The target is a DNA-binding protein, or possibly one domain of it: MISNVKFNELAGRVEALTARVEDLEARLNALVDSQGGTIPPGMAPVSALAAEFGISTKKAEELAHNAGVMLVRHKSGGYLVPDEKFREAARLVLRAAKRKYGSAYWYHPLIGKFQMSGGLPK

The starting binder is a nanobody: EVQLVESGGGVVQPGGSLRLSCVASRITISDYMMAWYRQTPGNQRDWLATILDDGSTWYADSVKGRFTVSRDNAKNTVYLQMNSLRPEDTALYYCRDYDNDYWGQGTLVTVSS

The predicted pose of the binder on its target:
Amino acid sequence: MISNVKFNELAGRVEALTARVEDLEARLNALVDSQGGTIPPGMAPVSALAAEFGISTKKAEELAHNAGVMLVRHKSGGYLVPDEKFREAARLVLRAAKRKYGSAYWYHPLIGKFQMSGGLPK
Amino acid sequence: EVQLVESGGGVVQPGGSLRLSCVASRITISDYMMAWYRQTPGNQRDWLATILDDGSTWYADSVKGRFTVSRDNAKNTVYLQMNSLRPEDTALYYCRDYDNDYWGQGTLVTVSS
């Protein structure tokens, strides 16, 4: 016997999956727009975020990839990332970075050795 | 010249174990952070684990609890013990020296029934 409670629970799961599909479709459309040269809402060039945190673009790309932040290829040849997801990951990683005494370099297990201007993020 | 040489890869069944080794030559790695990565065809190298010079370790969520990184500084070697292997662990496994940005050539691990 399938109760109304079980039916309503399954209907809620279908609704959640539908919302996820709509979210993925919106993200796909943003990818298509980025191939046309526009920057979708909520996305930012990795190079701009790298500059915001005072690290190289290469290290910002490594951070995003290794932290599981989506990288989307932009028509202009660089990468876009979800800007708030990247900032969240970068704050966690870079706040945990350490500097060896007398060294110009910072170190973190996720991305290794890097330079960072402006010190640790708040 | 400096070399990192991975070994210990092979074919194992799901649920099996392998121990990978990374031996460094012409550089002493005892003071360096060392990392393991893996790569499947058509994809970027994925970070798996890091071991610091003091022996403390860090793991990606995908391998935490199954993989263990360790080092033997007397042998100038870093290890990756891989347990409870799954088909999705099939990849080319690389050792990386974070201080000098050297990579090994990789060792192939195939998890297949």
């Amino acid at each position: 016997m399938i109760s109304n409670v079980k039916f309503n629970e399954l209907a809620g799961r279908v609704e959640a999956l539908t919302a996820r599909v709509e979210d993925l479709e919106a993200r796909l459309n943003a990818l298509v727009d980025s191939q046309g040269g526009t920057i979708p809402p909520g996305m930012a060039p990795v190079s701009a975020l790298a500059a915001e945190f005072g690290i190289s673009t290469k290290k910002a790309e490594e951070l995003a990839h290794n932290a599981g932040v989506m990288l989307v290829r932009h028509k202009s040849g660089g990468y876009l990332v979800p800007d708030e997801k990247f900032r969240e990951a970068a704050r966690l990683v870079l706040r945990a970075a350490k500097r060896k005494y007398g060294s110009a370099y910072w170190y973190h297990p996720l991305i290794g050795k890097f330079q960072m201007s402006g010190g640790l993020p708040k | 010249e400096v070399q990192l040489v991975e070994s210990g890869g092979g074919v194992v069944q799901p649920g099996g174990s392998l121990r990978l080794s990374c031996v460094a030559s012409r550089i002493t790695i005892s003071d360096y952070m060392m990392a393991w990565y893996r790569q499947t065809p058509g994809n970027q190298r994925d970070w798996l684990a890091t071991i610091l010079d003091d022996g403390s370790t860090w793991y990606a969520d995908s391998v935490k609890g199954r993989f263990t990184v360790s080092r033997d500084n007397a042998k100038n070697t870093v290890y990756l013990q891989m347990n409870s292997l799954r088909p999705e662990d099939t990849a080319l496994y690389y050792c990386r020296d974070y201080d000098n940005d050297y990579w090994g050539q990789g060792t192939l691990v195939t998890v297949s029934s």

The site includes a helical patch around the target's Glu62, His65 and Asn66, which meets mostly framework residues, and a strand-and-loop stretch from Tyr107 to Lys113. Binder side chains cluster around the target's Pro109, and several target lysines lie nearby. Numbering is sequential along each chain and follows no antibody scheme. All structures and outcomes here are computed, and no binding has been measured.

What does D99Q do in CDR3, where Asp99 forms a salt bridge with the target's Lys100 and a backbone hydrogen bond to its Lys113?

The substitution is predicted to be neutral, so the starting design remains the baseline, the best design so far. Gln99 keeps the backbone bond and trades the salt bridge for packing and hydrogen bonding with the target's Tyr107, which may offset the loss.

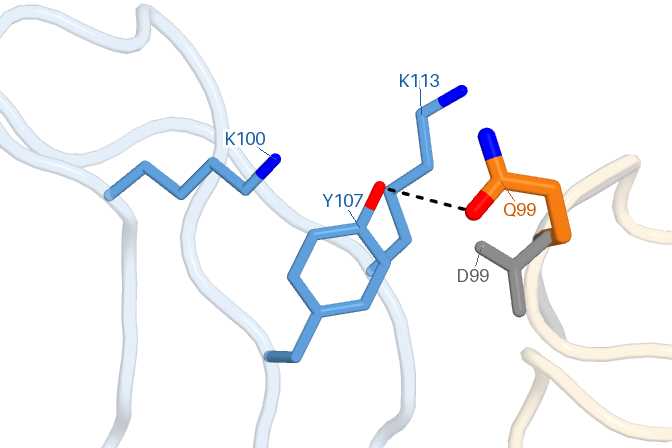
D99Q is shown with the old side chain in gray, the new one in orange, and the target's Lys100, Tyr107 and Lys113 in blue. These views use one predicted model apiece and draw its polar contacts as dashes; some don't hold up in repeat predictions, and the text doesn't count them.

How does T50I fare in CDR2, where Thr50 rests against the target's Pro109 and hydrogen bonds to its backbone?

Computed binding goes down sharply, and Thr50 stays. The variant cannot be placed reliably on the target. Isoleucine is branched like threonine but larger and without a hydroxyl, so a lost hydrogen bond or crowding may be responsible.

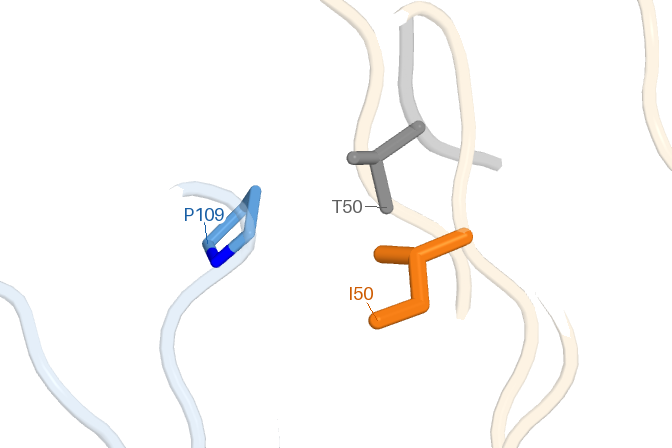
T50I is shown beside the target's Pro109.

What if T50L joins R96W and Y98F, given that Arg96 pairs with the target's Glu62 near Lys59, and Tyr98 bonds to the target backbone at Pro109 and Leu110 while touching Pro109, Ile111 and Gly112?

This set is predicted to be strongly deleterious and is dropped. No dependable bound structure emerges. Each substitution removes a polar group used at the interface, but their effects cannot be separated.

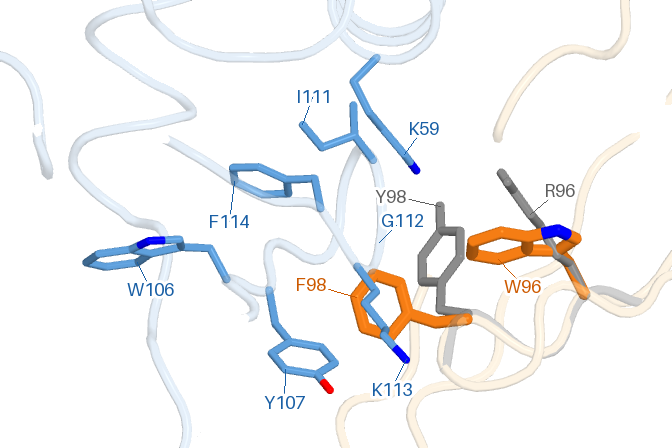
Y98F and R96W are laid onto the baseline pose, near target residues including Lys59, Ile111 and Gly112.

What comes of M33I, D53E and W58Y, when Met33 lies against the target's Tyr107 and His108, Asp53 has no lasting contact, and Trp58 touches the target's Pro109?

The variant is expected to be a much weaker binder, leaving the baseline unchanged. Its placement is uncertain. Swapping flexible methionine for branched isoleucine might disturb packing, though this trial isolates no cause.

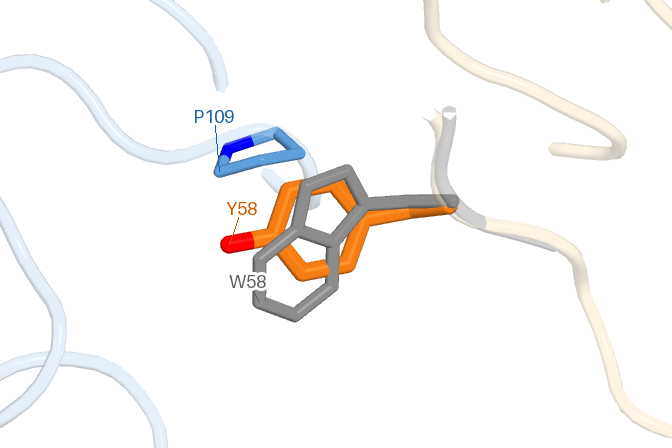
W58Y is overlaid on the baseline pose beside the target's Pro109.

How about M33H, W58I and Y98F, which alter side chains lying along the target from Tyr107 to Gly112?

Together they are predicted to weaken binding greatly, and none is kept. With no trustworthy structure, reshaped packing and the missing tyrosine hydroxyl are only possible explanations.

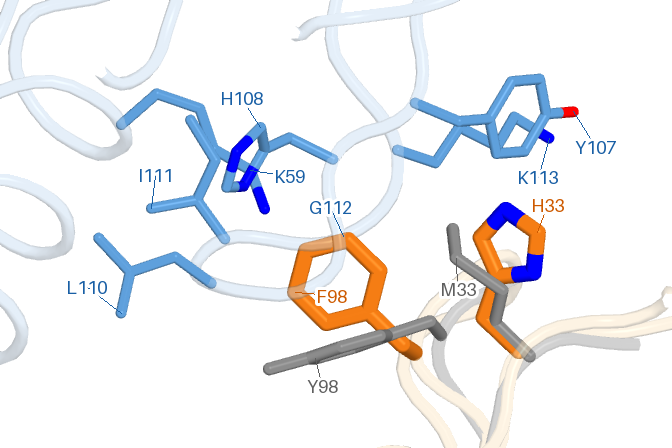
Y98F and M33H appear on the baseline pose with target residues including Tyr107, His108 and Ile111.

What happens with R96K, D99R and D101N, whose original residues form salt bridges with the target's Glu62, Lys100 and Lys58, respectively?

The combination is expected to reduce affinity severely and is set aside. The new contacts are unknown, but removing acids and adding a base plausibly makes CDR3 too positive for the target's lysines.

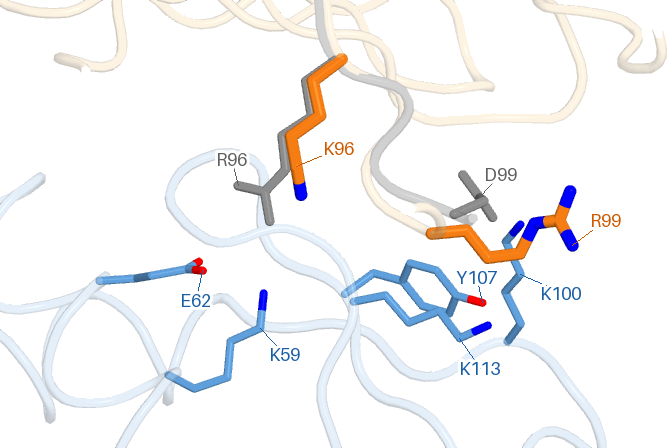
D99R and R96K are laid onto the baseline pose near the target's Lys59, Glu62 and Lys100.

What do S30R, Y32D and W58Y do, given that Ser30 and Tyr32 in CDR1 make no consistent contact and Trp58 leans on the target's Pro109?

Computed binding goes up, and this variant becomes the baseline. Tyr58 still meets the target's Pro109, which the binder's Met33 now reaches too, while Arg30 and Asp32 find no regular partner. Better packing around the proline may contribute, but no single substitution can be credited. W58Y was also part of an unfavorable set, so the accompanying changes matter.

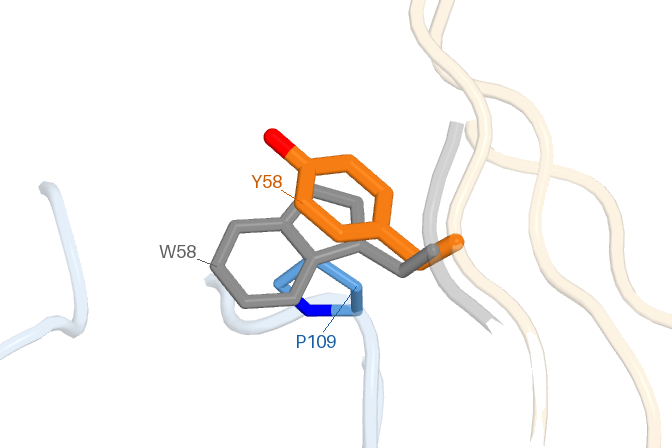
W58Y is shown next to the target's Pro109.

What follows from D53L, Y58F and Y98F, where Asp53 grazes the target's Lys100, both tyrosines touch its Pro109, and Tyr98 bonds to its backbone?

The set is predicted to be highly deleterious, so the baseline stands. Leu53 has no stable contact, and Phe58 stays on the proline. Phe98 keeps the target's Ile111 and Gly112 but loses Pro109 and the backbone bonds. Elsewhere, the binder's Asp31, Met33 and Tyr37 lose contacts with the target's Lys100, His108 and Asn66, respectively. This suggests, without proving, that the Tyr98 hydroxyl helps seat the interface.

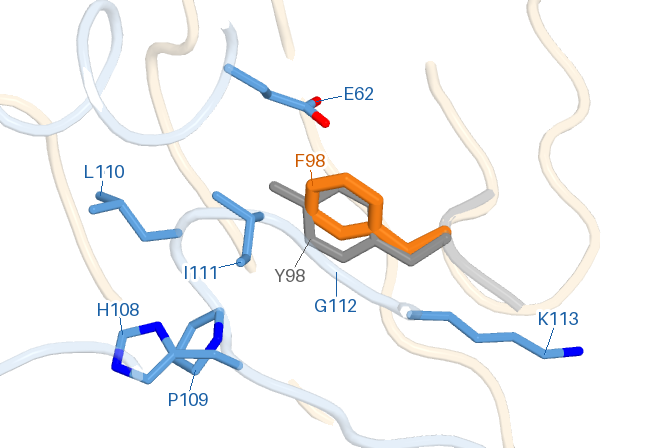
Y98F is shown with the target's Glu62 and His108 through Lys113.

What about Y58P, R96Y and Y98E, replacing the tyrosines on the target's Pro109 and the arginine paired with its Glu62?

A far weaker binder is expected, and the variant is discarded. Its position is unresolved. Removing a positive charge and adding an acid near the target's Glu62 could be costly, as could a proline's constraint on the binder backbone.

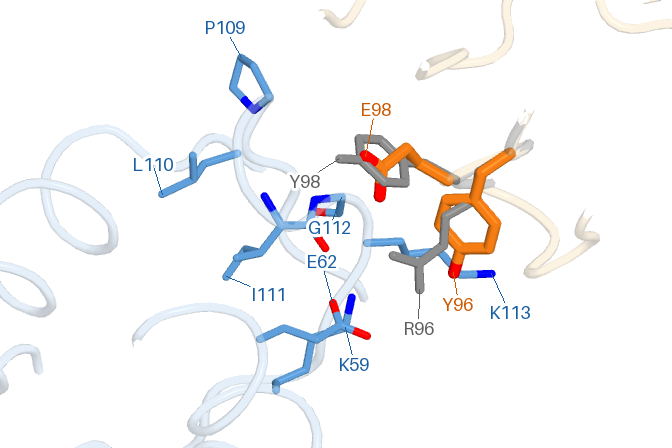
Y98E and R96Y are superimposed on the baseline pose near the target's Lys59, Glu62 and Pro109.

How do D31V, D53N and Y58K fare, when Asp31 makes a backbone hydrogen bond to the target's Lys100, Asp53 brushes that lysine, and Tyr58 meets the target's Pro109?

Computed binding falls steeply, and nothing is carried forward. No reliable arrangement is found. Each substitution makes the binder more positive, which may suit this lysine-rich surface poorly.

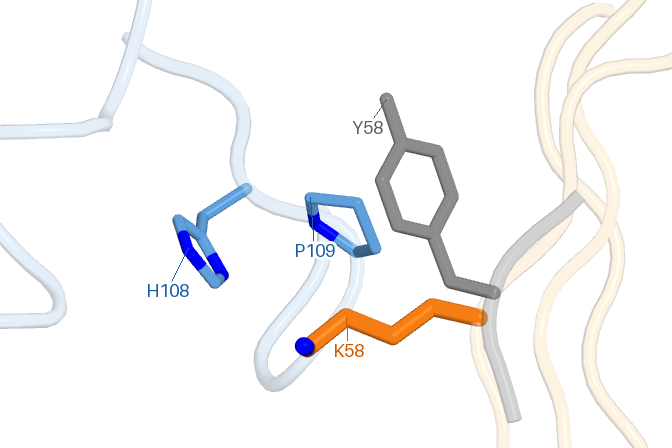
Y58K is shown with the target's His108 and Pro109.

And D31R alone, at the residue with a backbone bond to the target's Lys100?

It is predicted to be neutral, and Asp31 stays. Arg31 makes the same bond, which probably does not depend on the side chain. Added positive charge thus appears tolerable at some positions.

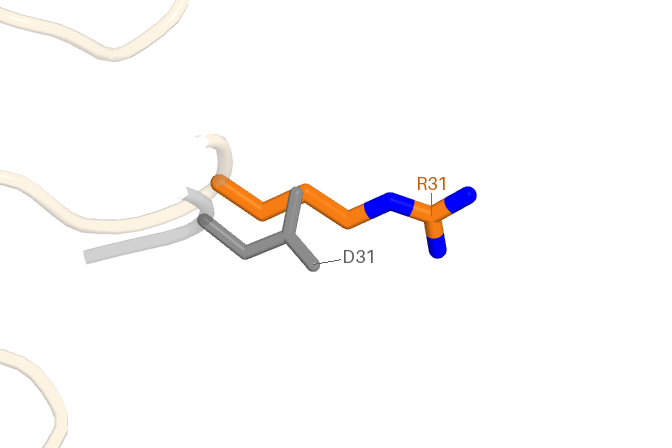
D31R is shown with no target residue close enough to draw.

What does L52D do in CDR2, where Leu52 only skims the target's Pro109?

The substitution is predicted to strengthen binding and joins the baseline. Asp52 forms a salt bridge with the target's Lys98. That pairing seems to outweigh the loss of Met33's packing on the target's Tyr107 and of Tyr98's bond to the target backbone at Leu110.

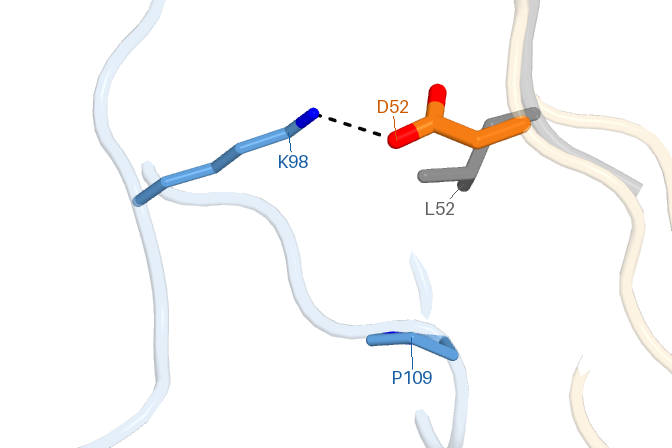
L52D is shown with the target's Lys98 and Pro109.

What results from D52L, Y58F and Y98W, which replace the partner of the target's Lys98 and the tyrosines against its Pro109?

They are expected to reduce affinity greatly, and the baseline holds. The contacts cannot be read with confidence, but leucine cannot form the salt bridge, and bulky tryptophan may not reproduce Tyr98's fit.

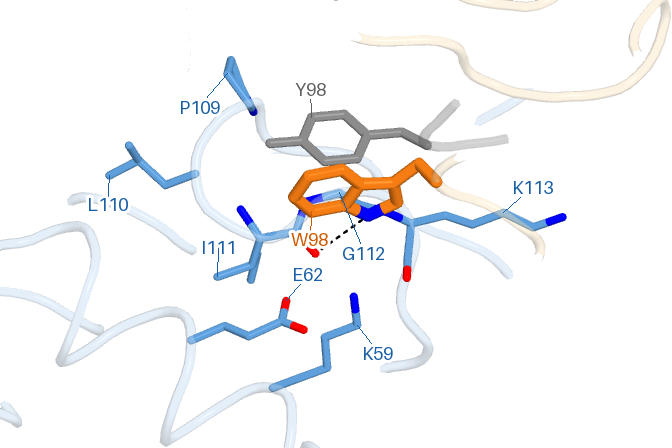
Y98W appears among target residues including Glu62, Pro109 and Ile111.

What is the effect of D31G, which strips the side chain from the residue bonded to the target's Lys100?

Computed binding is about the same, so the baseline keeps Asp31. Gly31 retains the backbone bond, again suggesting that this side chain matters little.

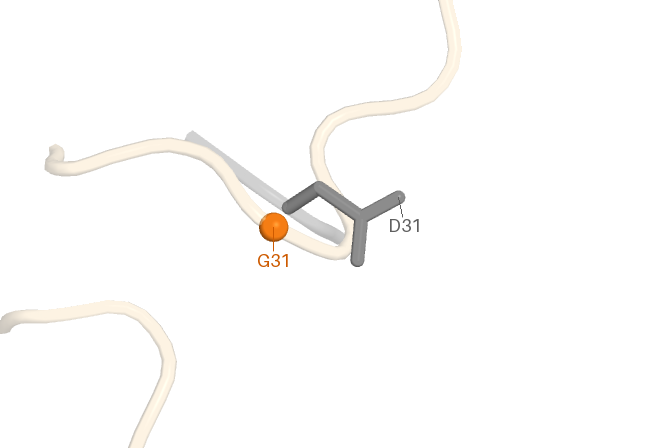
D31G is shown without target residues, as none is near enough.

How does Y58E fare, putting an acid where a ring lies against the target's Pro109?

It is predicted to weaken binding, and Tyr58 is retained. Glu58 still touches the proline, but the binder's Met33 and Tyr98 come off it, and Asp31 loses its backbone bond. Meanwhile Met33, Trp47 and Asp52 gain contacts with the target's Tyr107, Pro109 and Lys100, respectively. These apparently do not compensate, so the ring may help organize the surrounding packing.

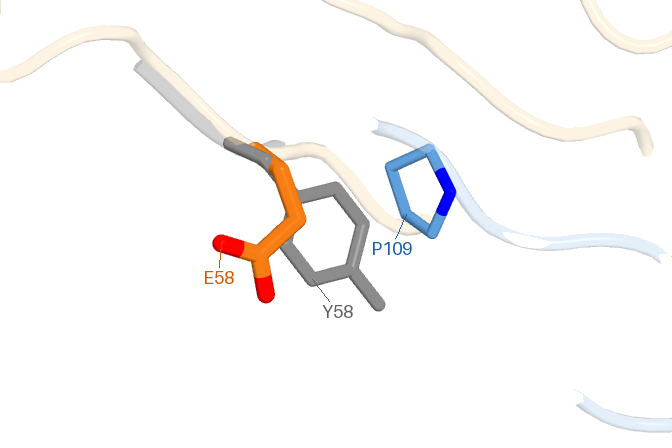
Y58E is shown beside the target's Pro109.

What of Y58G, R96L and Y98N, which shrink the side chains meeting the target's Glu62, Pro109, Ile111 and Gly112?

The trio is predicted to be severely deleterious and is not adopted. No credible complex emerges, perhaps because the aromatic rings and the salt bridge disappear together.

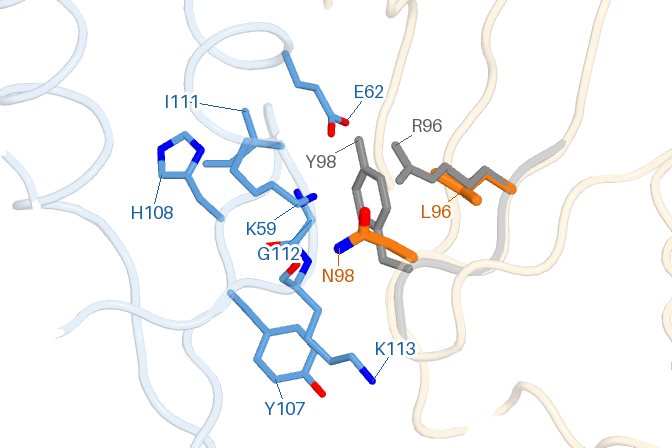
Y98N and R96L are laid onto the baseline pose near the target's Glu62, Ile111 and Gly112.

What does T50I do on the present baseline, where Thr50 still touches the target's Pro109 and bonds to its backbone?

Computed binding again drops sharply, and threonine stays. The variant has no well-defined placement. The same outcome in both backgrounds suggests that this position needs threonine's hydroxyl, its small size, or both.

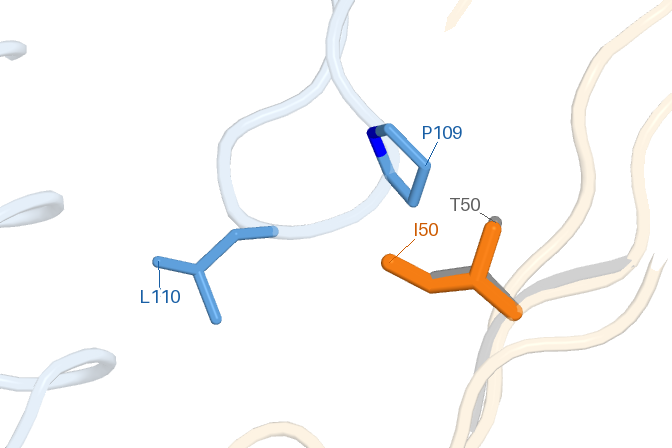
T50I is overlaid on the baseline pose with the target's Pro109 and Leu110.

The best design overall carries S30R, Y32D, L52D and W58Y: EVQLVESGGGVVQPGGSLRLSCVASRITIRDDMMAWYRQTPGNQRDWLATIDDDGSTYYADSVKGRFTVSRDNAKNTVYLQMNSLRPEDTALYYCRDYDNDYWGQGTLVTVSS

It is expected to be a much stronger binder than the starting design, with moderate confidence in its modelled interface.

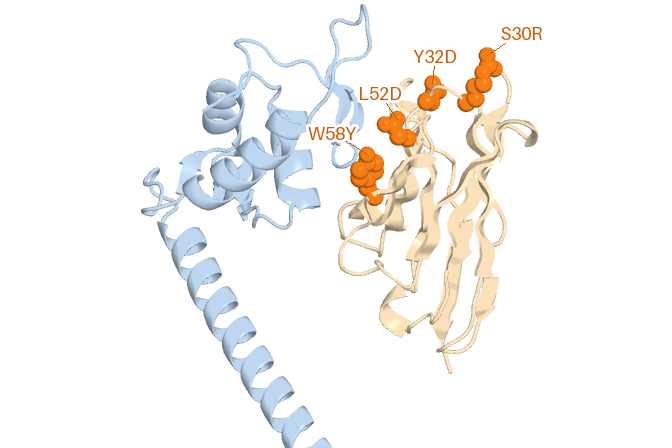
The final complex shows the target in pale blue, the binder in pale orange, and the substituted side chains as orange spheres.

What, then, does this target want from a binder?

The predictions favor close packing around the target's Pro109, with hydrogen bonds to its backbone. On the binder, that means small, polar Thr50, an aromatic ring at 58, and probably Tyr98, although that residue was only ever changed alongside others. Met33 and Trp47 add packing, while framework residues 44 to 46 meet the target's His65 and remain untested.

They also favor well-placed charges: an acid at 52 for the target's Lys98, and probably Arg96 for its Glu62. Position 31 accepts very different side chains, and 99 accepts glutamine. The changes to avoid are a larger hydrophobic residue at 50, an acid at 58, and combinations that replace Tyr98 or turn CDR3 positive beside the target's lysines.